The surface covered in this exercise lies on large ribosomal subunit protein bL21, from the Terrabacteria group. It consists of a proline-containing loop, an adjoining strand and a few nearby residues, and it mixes hydrophobic side chains with charged ones, many of them acidic. The binder is a nanobody of 121 residues. All structures and binding outcomes here are computed predictions, and none has been measured in the laboratory.

Target sequence: MAYAIIETGGKQLRVEPGRFYDVERLPIEPEGTIDLEQVLLVQTDSQVHVGQPYVSGAVVSGTVMEHRRGPKVIVYKMRPKKKTRRKKGHRQELTRIMINEIRLNGESLGG

Starting nanobody: EVQLVESGGGLVQPGGSLRLSCAASGRALNAVAMGWFRQAPGKGRELVASIYRKGGKTYYPDSVEGRFTISRDNAKRMVYLQMNSLRAEDTAVYYCAAYVERGPKRYGEYWGQGTQVTVSS

Predicted starting complex, target first:
């Protein structure tokens, strides 16, 4: 089974076709698909393709499922008074994407 | 081809303002959405503003809401980021991005080279 390591939001994410992942917010409406080309590594059954920094010709296709906010992270910006309503803490803005396939030079490696 | 060129970065004091520009050419003129991202030293790249071609709908994360405004001038083929009430934590390289249709509801992501914004007293 093929997998890839992509760079999104300055973080590395190991992805496989048919799974969903939360990434930094993208300005794509739900049901839209995006070709992610910042692919650091592609693993096939027989080979590893390592990018410098990106694997040339590699594309990870994903479908936007929804936009959401991540788990609450307490950021202590305690002003002498309270942070406004409820002091919600900081939540990362995220986009959930379903990974459709990984392609290398036009050839689908999974999905 | 898609080309994006940022400009307008520089040094500014806390509380100041700066306007970034992104010149779009080629297929970027047909982008369904454009956005500004920033990357501070040692940190990940994050979206700070986006604007959709249809309807002009905009989005801002809480960290910049009320301080940053994205706008588009289609006649000049420009997208702007007006940054007001700047703080030291806004220091970063700012990137323009375009999301260009490659097929029905299928998009590619394209980036400019970045422009440095430094907020320092």
């Amino acid at each position: 089974m093929a997998y890839a390591i992509i760079e999104t939001g300055g973080k590395q994410l190991r992805v496989e076709p048919g799974r969903f992942y939360d990434v930094e917010r993208l300005p794509i409406e739900p049901e839209g698909t995006i070709d992610l080309e910042q692919v650091l590594l592609v693993q096939t059954d027989s080979q590893v393709h390592v990018g410098q920094p990106y694997v040339s010709g590699a594309v990870v296709s994903g479908t936007v499922m929804e936009h959401r906010r991540g788990p609450k992270v307490i950021v202590y910006k305690m002003r002498p008074k309270k942070k406004t309503r409820r002091k919600k803490g900081h939540r990362q803005e995220l986009t959930r994407i379903m990974i459709n396939e990984i392609r290398l030079n036009g050839e689908s490696l999974g999905g | 081809e898609v080309q994006l060129v940022e400009s307008g970065g520089g040094l500014v004091q806390p509380g100041g303002s700066l306007r970034l520009s992104c010149a779009a050419s080629g297929r970027a003129l047909n982008a369904v959405a454009m956005g500004w991202f920033r990357q501070a030293p040692g940190k990940g790249r994050e979206l700070v503003a986006s604007i959709y071609r249809k309807g002009g709908k905009t989005y801002y994360p809480d960290s910049v809401e009320g301080r940053f405004t994205i706008s588009r001038d289609n006649a000049k083929r420009m997208v702007y980021l007006q940054m007001n009430s700047l703080r030291a934590e806004d220091t970063a390289v700012y990137y323009c991005a375009a999301y260009v249709e490659r097929g029905p509801k299928r998009y590619g992501e394209y980036w400019g080279q970045g422009t440095q914004v430094t907020v320092s007293s």

Residues are numbered sequentially along each chain, with no antibody numbering scheme. At the start, the nanobody's CDR1 and CDR2 loops meet the target around Pro27, while CDR3 runs along target Thr33 to Asp35 and forms backbone hydrogen bonds there. Every mutation is made in the nanobody, and each mutant is compared with its parent, the best design so far.

We begin with S50R+R106K+E109K. Ser50 in CDR2 rests against target Pro27. In CDR3, Arg106 forms a salt bridge with target Asp35 near the like charge of target Arg103, and Glu109 lies against target Ile34. Predicted affinity is essentially unchanged, so the parent stays. The pose shifts, and Arg50 hydrogen-bonds to the backbone of target Arg25, but both new lysines only graze the target. Gains and losses may cancel.

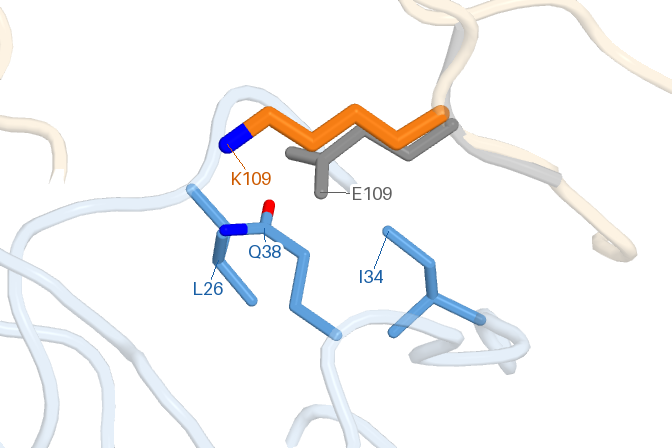
E109K near target Leu26, Ile34 and Gln38, with the old side chain gray, the new one orange and target residues blue. Each close-up shows one of several predicted models, with close polar atoms joined by dashes; the description keeps to bonds found in a majority of the models.

R106H alone replaces the arginine that pairs with target Asp35 close to target Arg103. It is predicted to be tolerated, without gain, and is not adopted. His106 lies against target Thr33 and Asp35 and hydrogen-bonds to the latter. Giving up a salt bridge may be offset by this fit and by relief from repulsion.

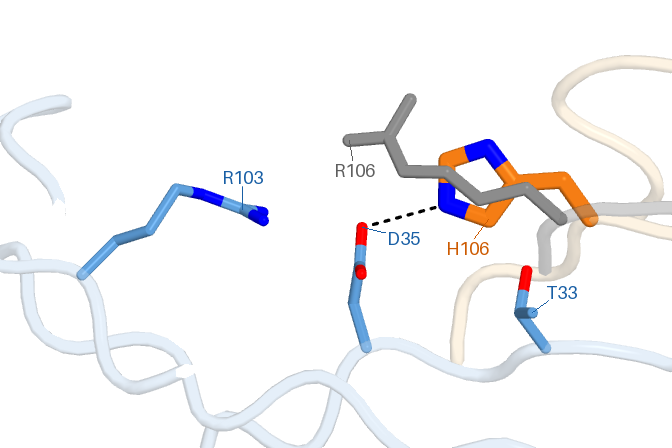
R106H with target Thr33, Asp35 and Arg103.

R102L alters a CDR3 arginine that forms salt bridges with target Asp35 and Glu37. The mutant is predicted to bind far more weakly, and it yields no reliable pose. Leucine cannot pair with carboxylates, so the lost charge attraction is the likely cause.

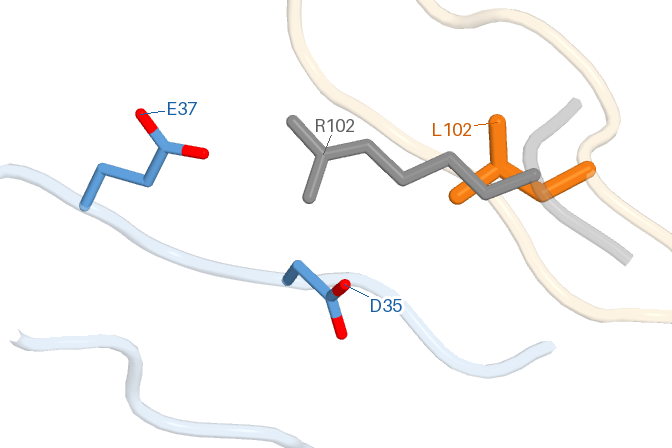
R102L with target Asp35 and Glu37.

Y99D changes the CDR3 tyrosine whose ring lies on target Pro27, Ile28 and Ile34. Predicted affinity is much lower, and the placement of the nanobody becomes uncertain. A short, charged aspartate would cover little of this hydrophobic patch and would be costly to withdraw from water.

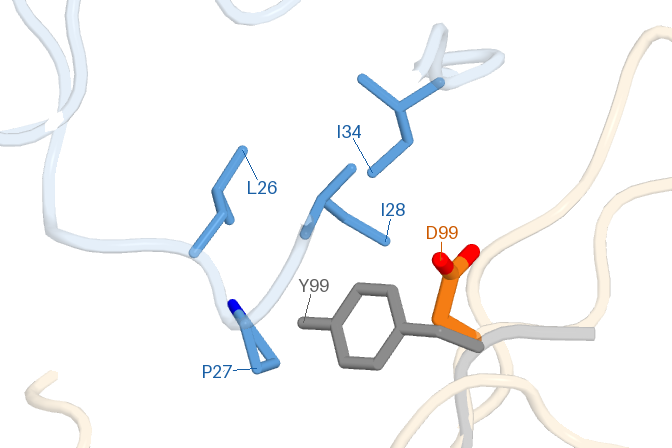
Y99D laid onto the parent's pose, with target Leu26, Pro27, Ile28 and Ile34.

Y99K+K105I+Y107I combines that position with two others in CDR3. Lys105 forms a salt bridge with target Glu31 and hydrogen-bonds to Thr33, while Tyr107 touches target Ile28 and pairs its backbone with Thr33 and Asp35. The combination is predicted to be severely damaging. No dependable pose emerges, and the loss of aromatic rings cannot be separated from the changes in charge.

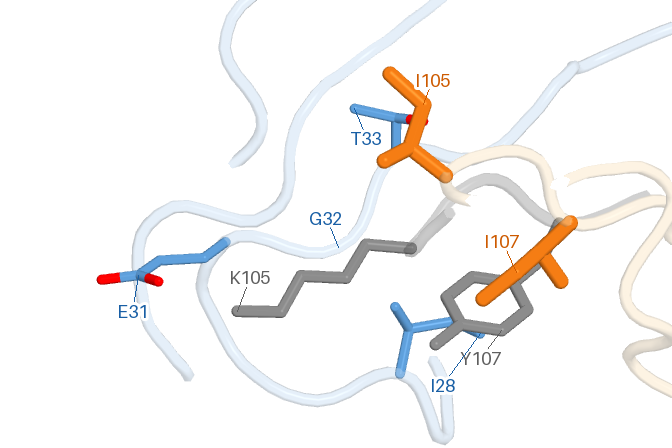
Y107I and K105I laid onto the parent's pose, with target Ile28, Glu31, Gly32 and Thr33.

In V32H+S50T+R106H, the residues replaced are Val32 in CDR1, which has no consistent contact, Ser50 on target Pro27, and Arg106 at target Asp35. This mutant is predicted to bind more tightly and becomes the parent. His32 hydrogen-bonds to the backbone of target Pro27, Thr50 keeps the contact with that proline, and His106 sits as it did alone. Framework Trp111 also gains a hydrogen bond to target Gln38. Since R106H alone was neutral, the benefit probably involves the other mutations, but neither is isolated.

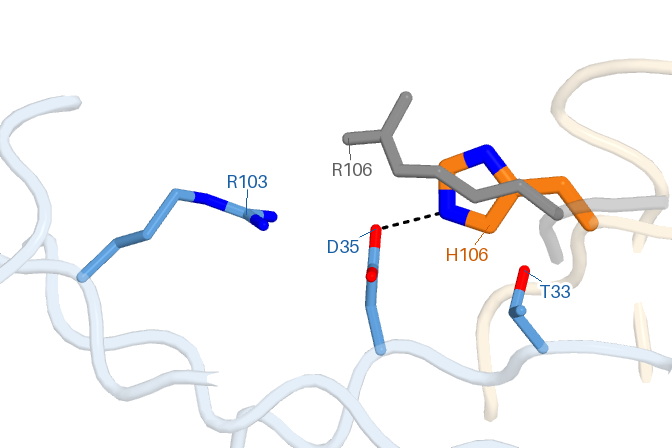
R106H with target Thr33, Asp35 and Arg103.

Y99I replaces the tyrosine that now covers target Leu26, Pro27 and Ile34. It is predicted to weaken binding. Ile99 touches target Pro27 and Ile28 but loses Leu26 and Ile34. Hydrophobic character alone seems insufficient, perhaps because a branched side chain cannot span the patch as a broad ring does.

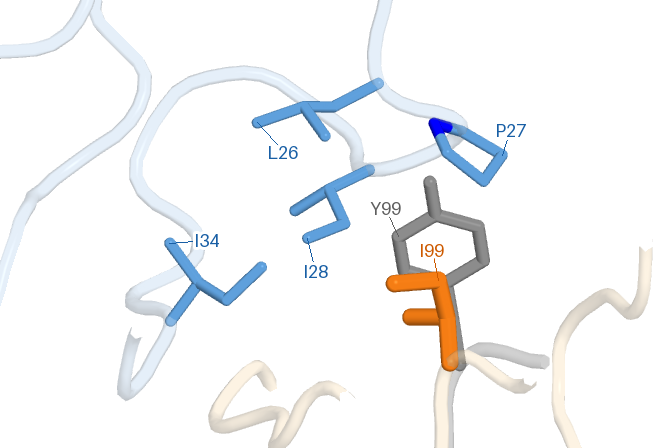
Y99I with target Leu26, Pro27, Ile28 and Ile34.

R102K swaps one base for another opposite target Asp35 and Glu37. Predicted binding hardly moves, and the parent keeps arginine. Lys102 retains the salt bridge to Asp35, though not to Glu37, and neighboring contacts adjust. Set beside R102L, this suggests that the positive charge matters more than the group carrying it.

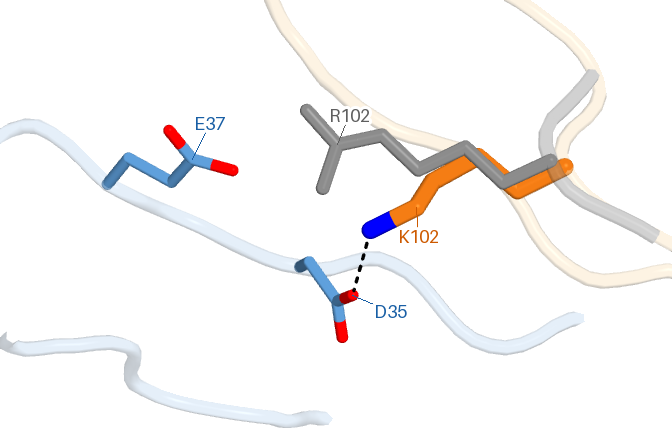
R102K with target Asp35 and Glu37.

E109W puts an indole ring in place of the glutamate lying against target Ile34. Predicted affinity falls sharply. There is no trustworthy pose to inspect, but the rigid ring may be too bulky for this position.

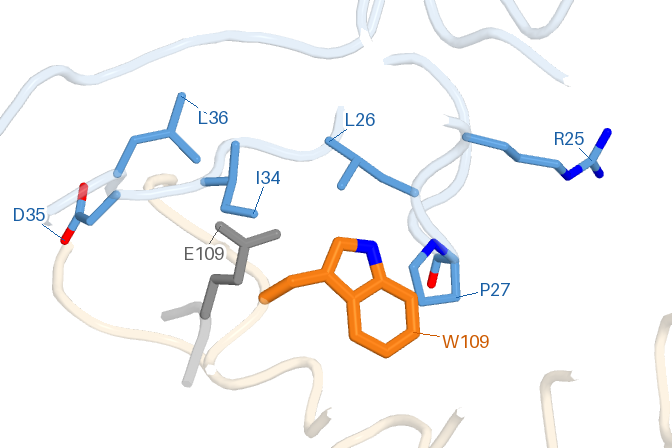
E109W laid onto the parent's pose, with target Arg25 to Pro27 and Ile34 to Leu36.

G108W changes the neighboring glycine, which only brushes target Asp35. This mutation is predicted to weaken binding greatly. The nanobody adopts a different pose, with Trp108 against target Phe20 and Met98 and hydrogen-bonded to the backbone of Gly18. The original arrangement probably needs glycine's small size or backbone flexibility. A residue can matter even when it makes almost no contact.

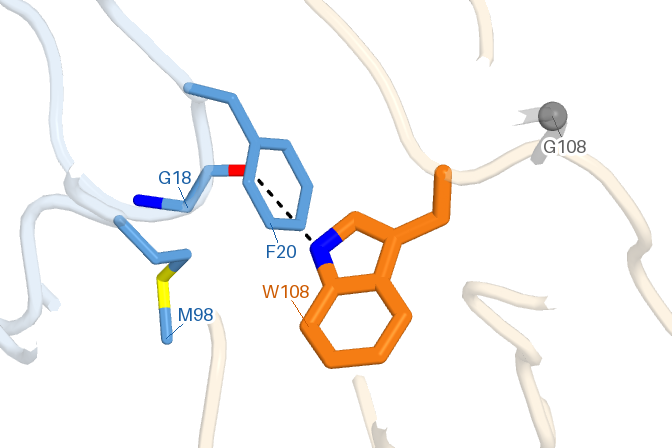
G108W with target Gly18, Phe20 and Met98, with the parent laid onto the new pose.

E109R reverses the charge of the glutamate beside target Ile34. The change is predicted to be advantageous and is carried forward. Arg109 hydrogen-bonds to target Thr8. A flexible side chain may reach polar partners where tryptophan cannot fit, and a positive charge may suit this acidic surface. Charge is not established as the cause, however, because lysine here brought no net gain in the company of other mutations.

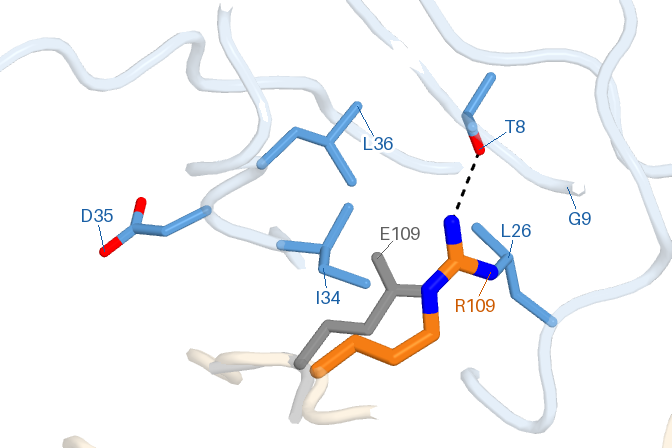
E109R with target Thr8, Gly9, Leu26, Ile34, Asp35 and Leu36.

Y59F removes the hydroxyl from a CDR2 tyrosine that lies against target Arg25 and Glu93 and hydrogen-bonds to the glutamate. The mutant is predicted to bind about as well as the parent, which is retained. Phe59 still touches both residues, so the hydrogen bond appears dispensable.

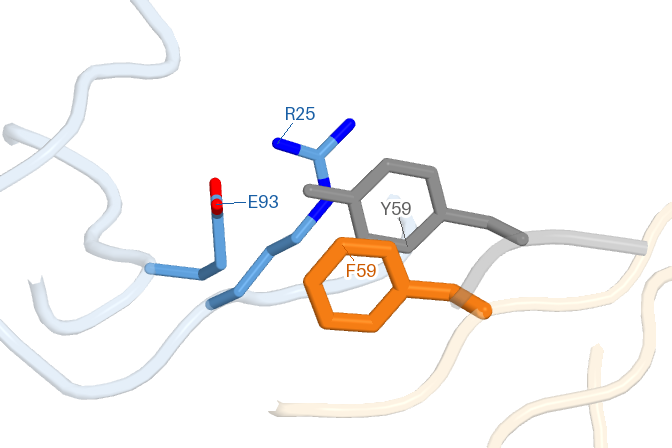
Y59F with target Arg25 and Glu93.

H32A+R102L+H106R acts on His32, bonded to the backbone of target Pro27, on Arg102, paired with target Asp35 and Glu37, and on His106, bonded to target Thr33 and Asp35. Predicted affinity is lower. Ala32 makes no lasting contact, Leu102 merely rests on target Asp35, and Arg106 regains its salt bridge along with its closeness to target Arg103. The lost polar contacts at 32 and 102 are plausible causes, though their shares are unknown. Leu102 is compatible with a defined pose in this background, unlike in the starting design.

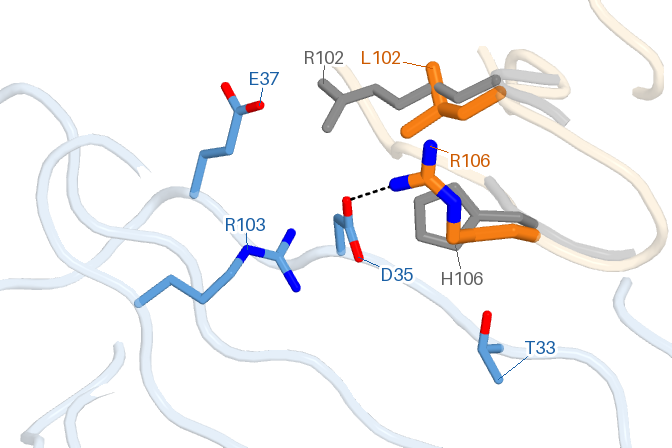
H106R and R102L with target Thr33, Asp35, Glu37 and Arg103.

Y99E exchanges the ring on target Leu26, Pro27 and Ile34 for an acid longer than aspartate. The mutant is predicted to bind much more weakly. Glu99 keeps only the contact with Pro27, so the extra length evidently does not make a carboxylate suit this nonpolar surface.

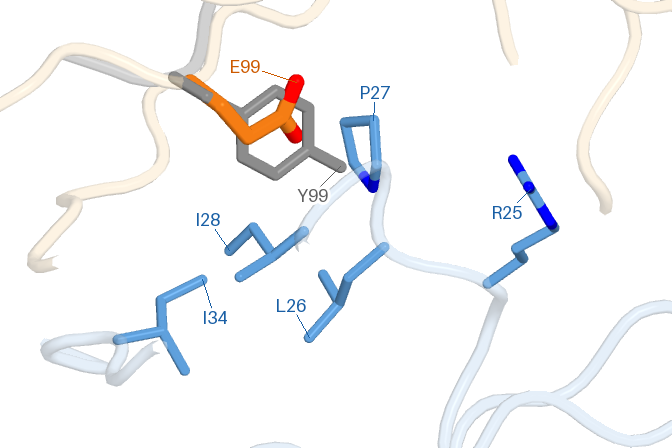
Y99E with target Arg25, Leu26, Pro27, Ile28 and Ile34.

Y99R offers the same target patch a long, positive side chain in place of tyrosine. It is predicted to be highly damaging, and no convincing pose results. With either sign of charge faring badly, and isoleucine also falling short, the patch seems to favor a broad, uncharged ring.

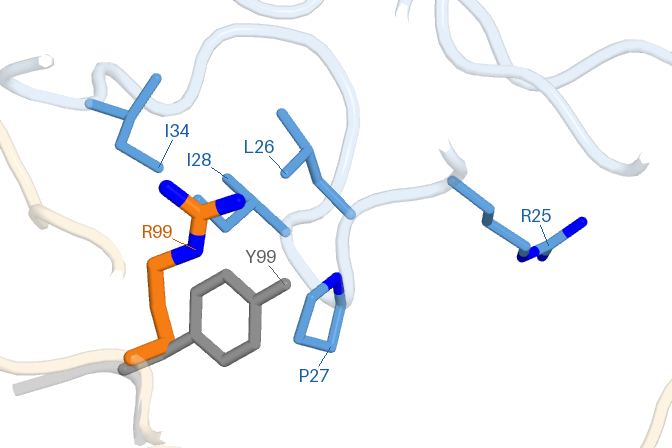
Y99R laid onto the parent's pose, with target Arg25, Leu26, Pro27, Ile28 and Ile34.

Y52M replaces a CDR2 tyrosine that leans on target Pro27. It is predicted to strengthen binding and is kept. Met52 touches the same proline, and the only new feature is a potentially repulsive approach of nanobody Lys57 to target Arg25. Flexible methionine may fit more snugly, but the contacts do not explain the gain.

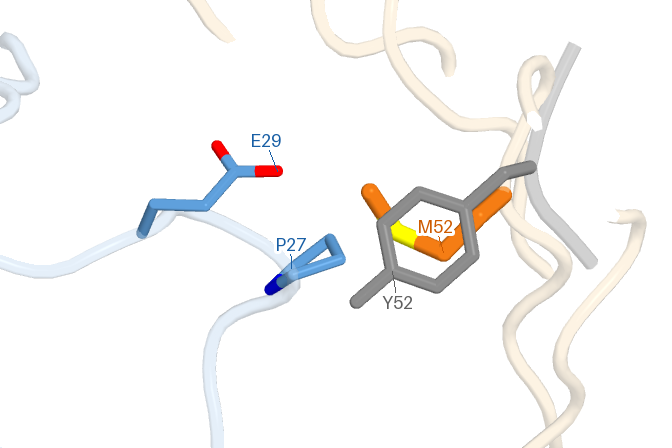
Y52M with target Pro27 and Glu29.

The best design overall is therefore V32H+S50T+Y52M+R106H+E109R, which is predicted to bind far more tightly than the starting nanobody, with a confidently modelled interface. In this complex His32 also hydrogen-bonds to target Glu29, and Arg109 bonds to target Gln38 instead of Thr8, so its exact partner is uncertain.

Final nanobody: EVQLVESGGGLVQPGGSLRLSCAASGRALNAHAMGWFRQAPGKGRELVATIMRKGGKTYYPDSVEGRFTISRDNAKRMVYLQMNSLRAEDTAVYYCAAYVERGPKHYGRYWGQGTQVTVSS

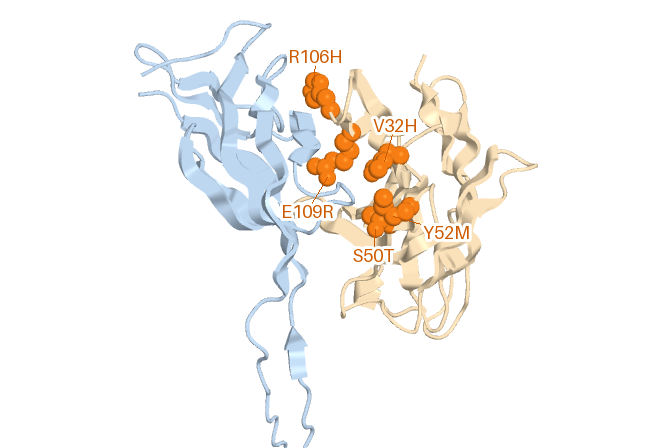
The whole final complex, with the target pale blue, the nanobody pale orange and side chains that differ from the start as orange spheres.

For this target, the predictions favor a binder that covers the hydrophobic patch around target Pro27 and Ile34 and meets the surrounding acids with basic or hydrogen-bonding groups. On the nanobody, that means tyrosine at 99, methionine at 52, and arginine or lysine at 102 facing target Asp35. Arginine is favored at 109, and His32 and Thr50 are supported as part of a combination. Lys105 and Tyr107 hold CDR3 along the target strand in the model, although neither was changed alone. There is latitude at 106, which accepts histidine or arginine, and at 59, which accepts either tyrosine or phenylalanine. The predictions argue against a charged or smaller aliphatic residue at 99, against losing the positive charge at 102, and against tryptophan at 108 or 109.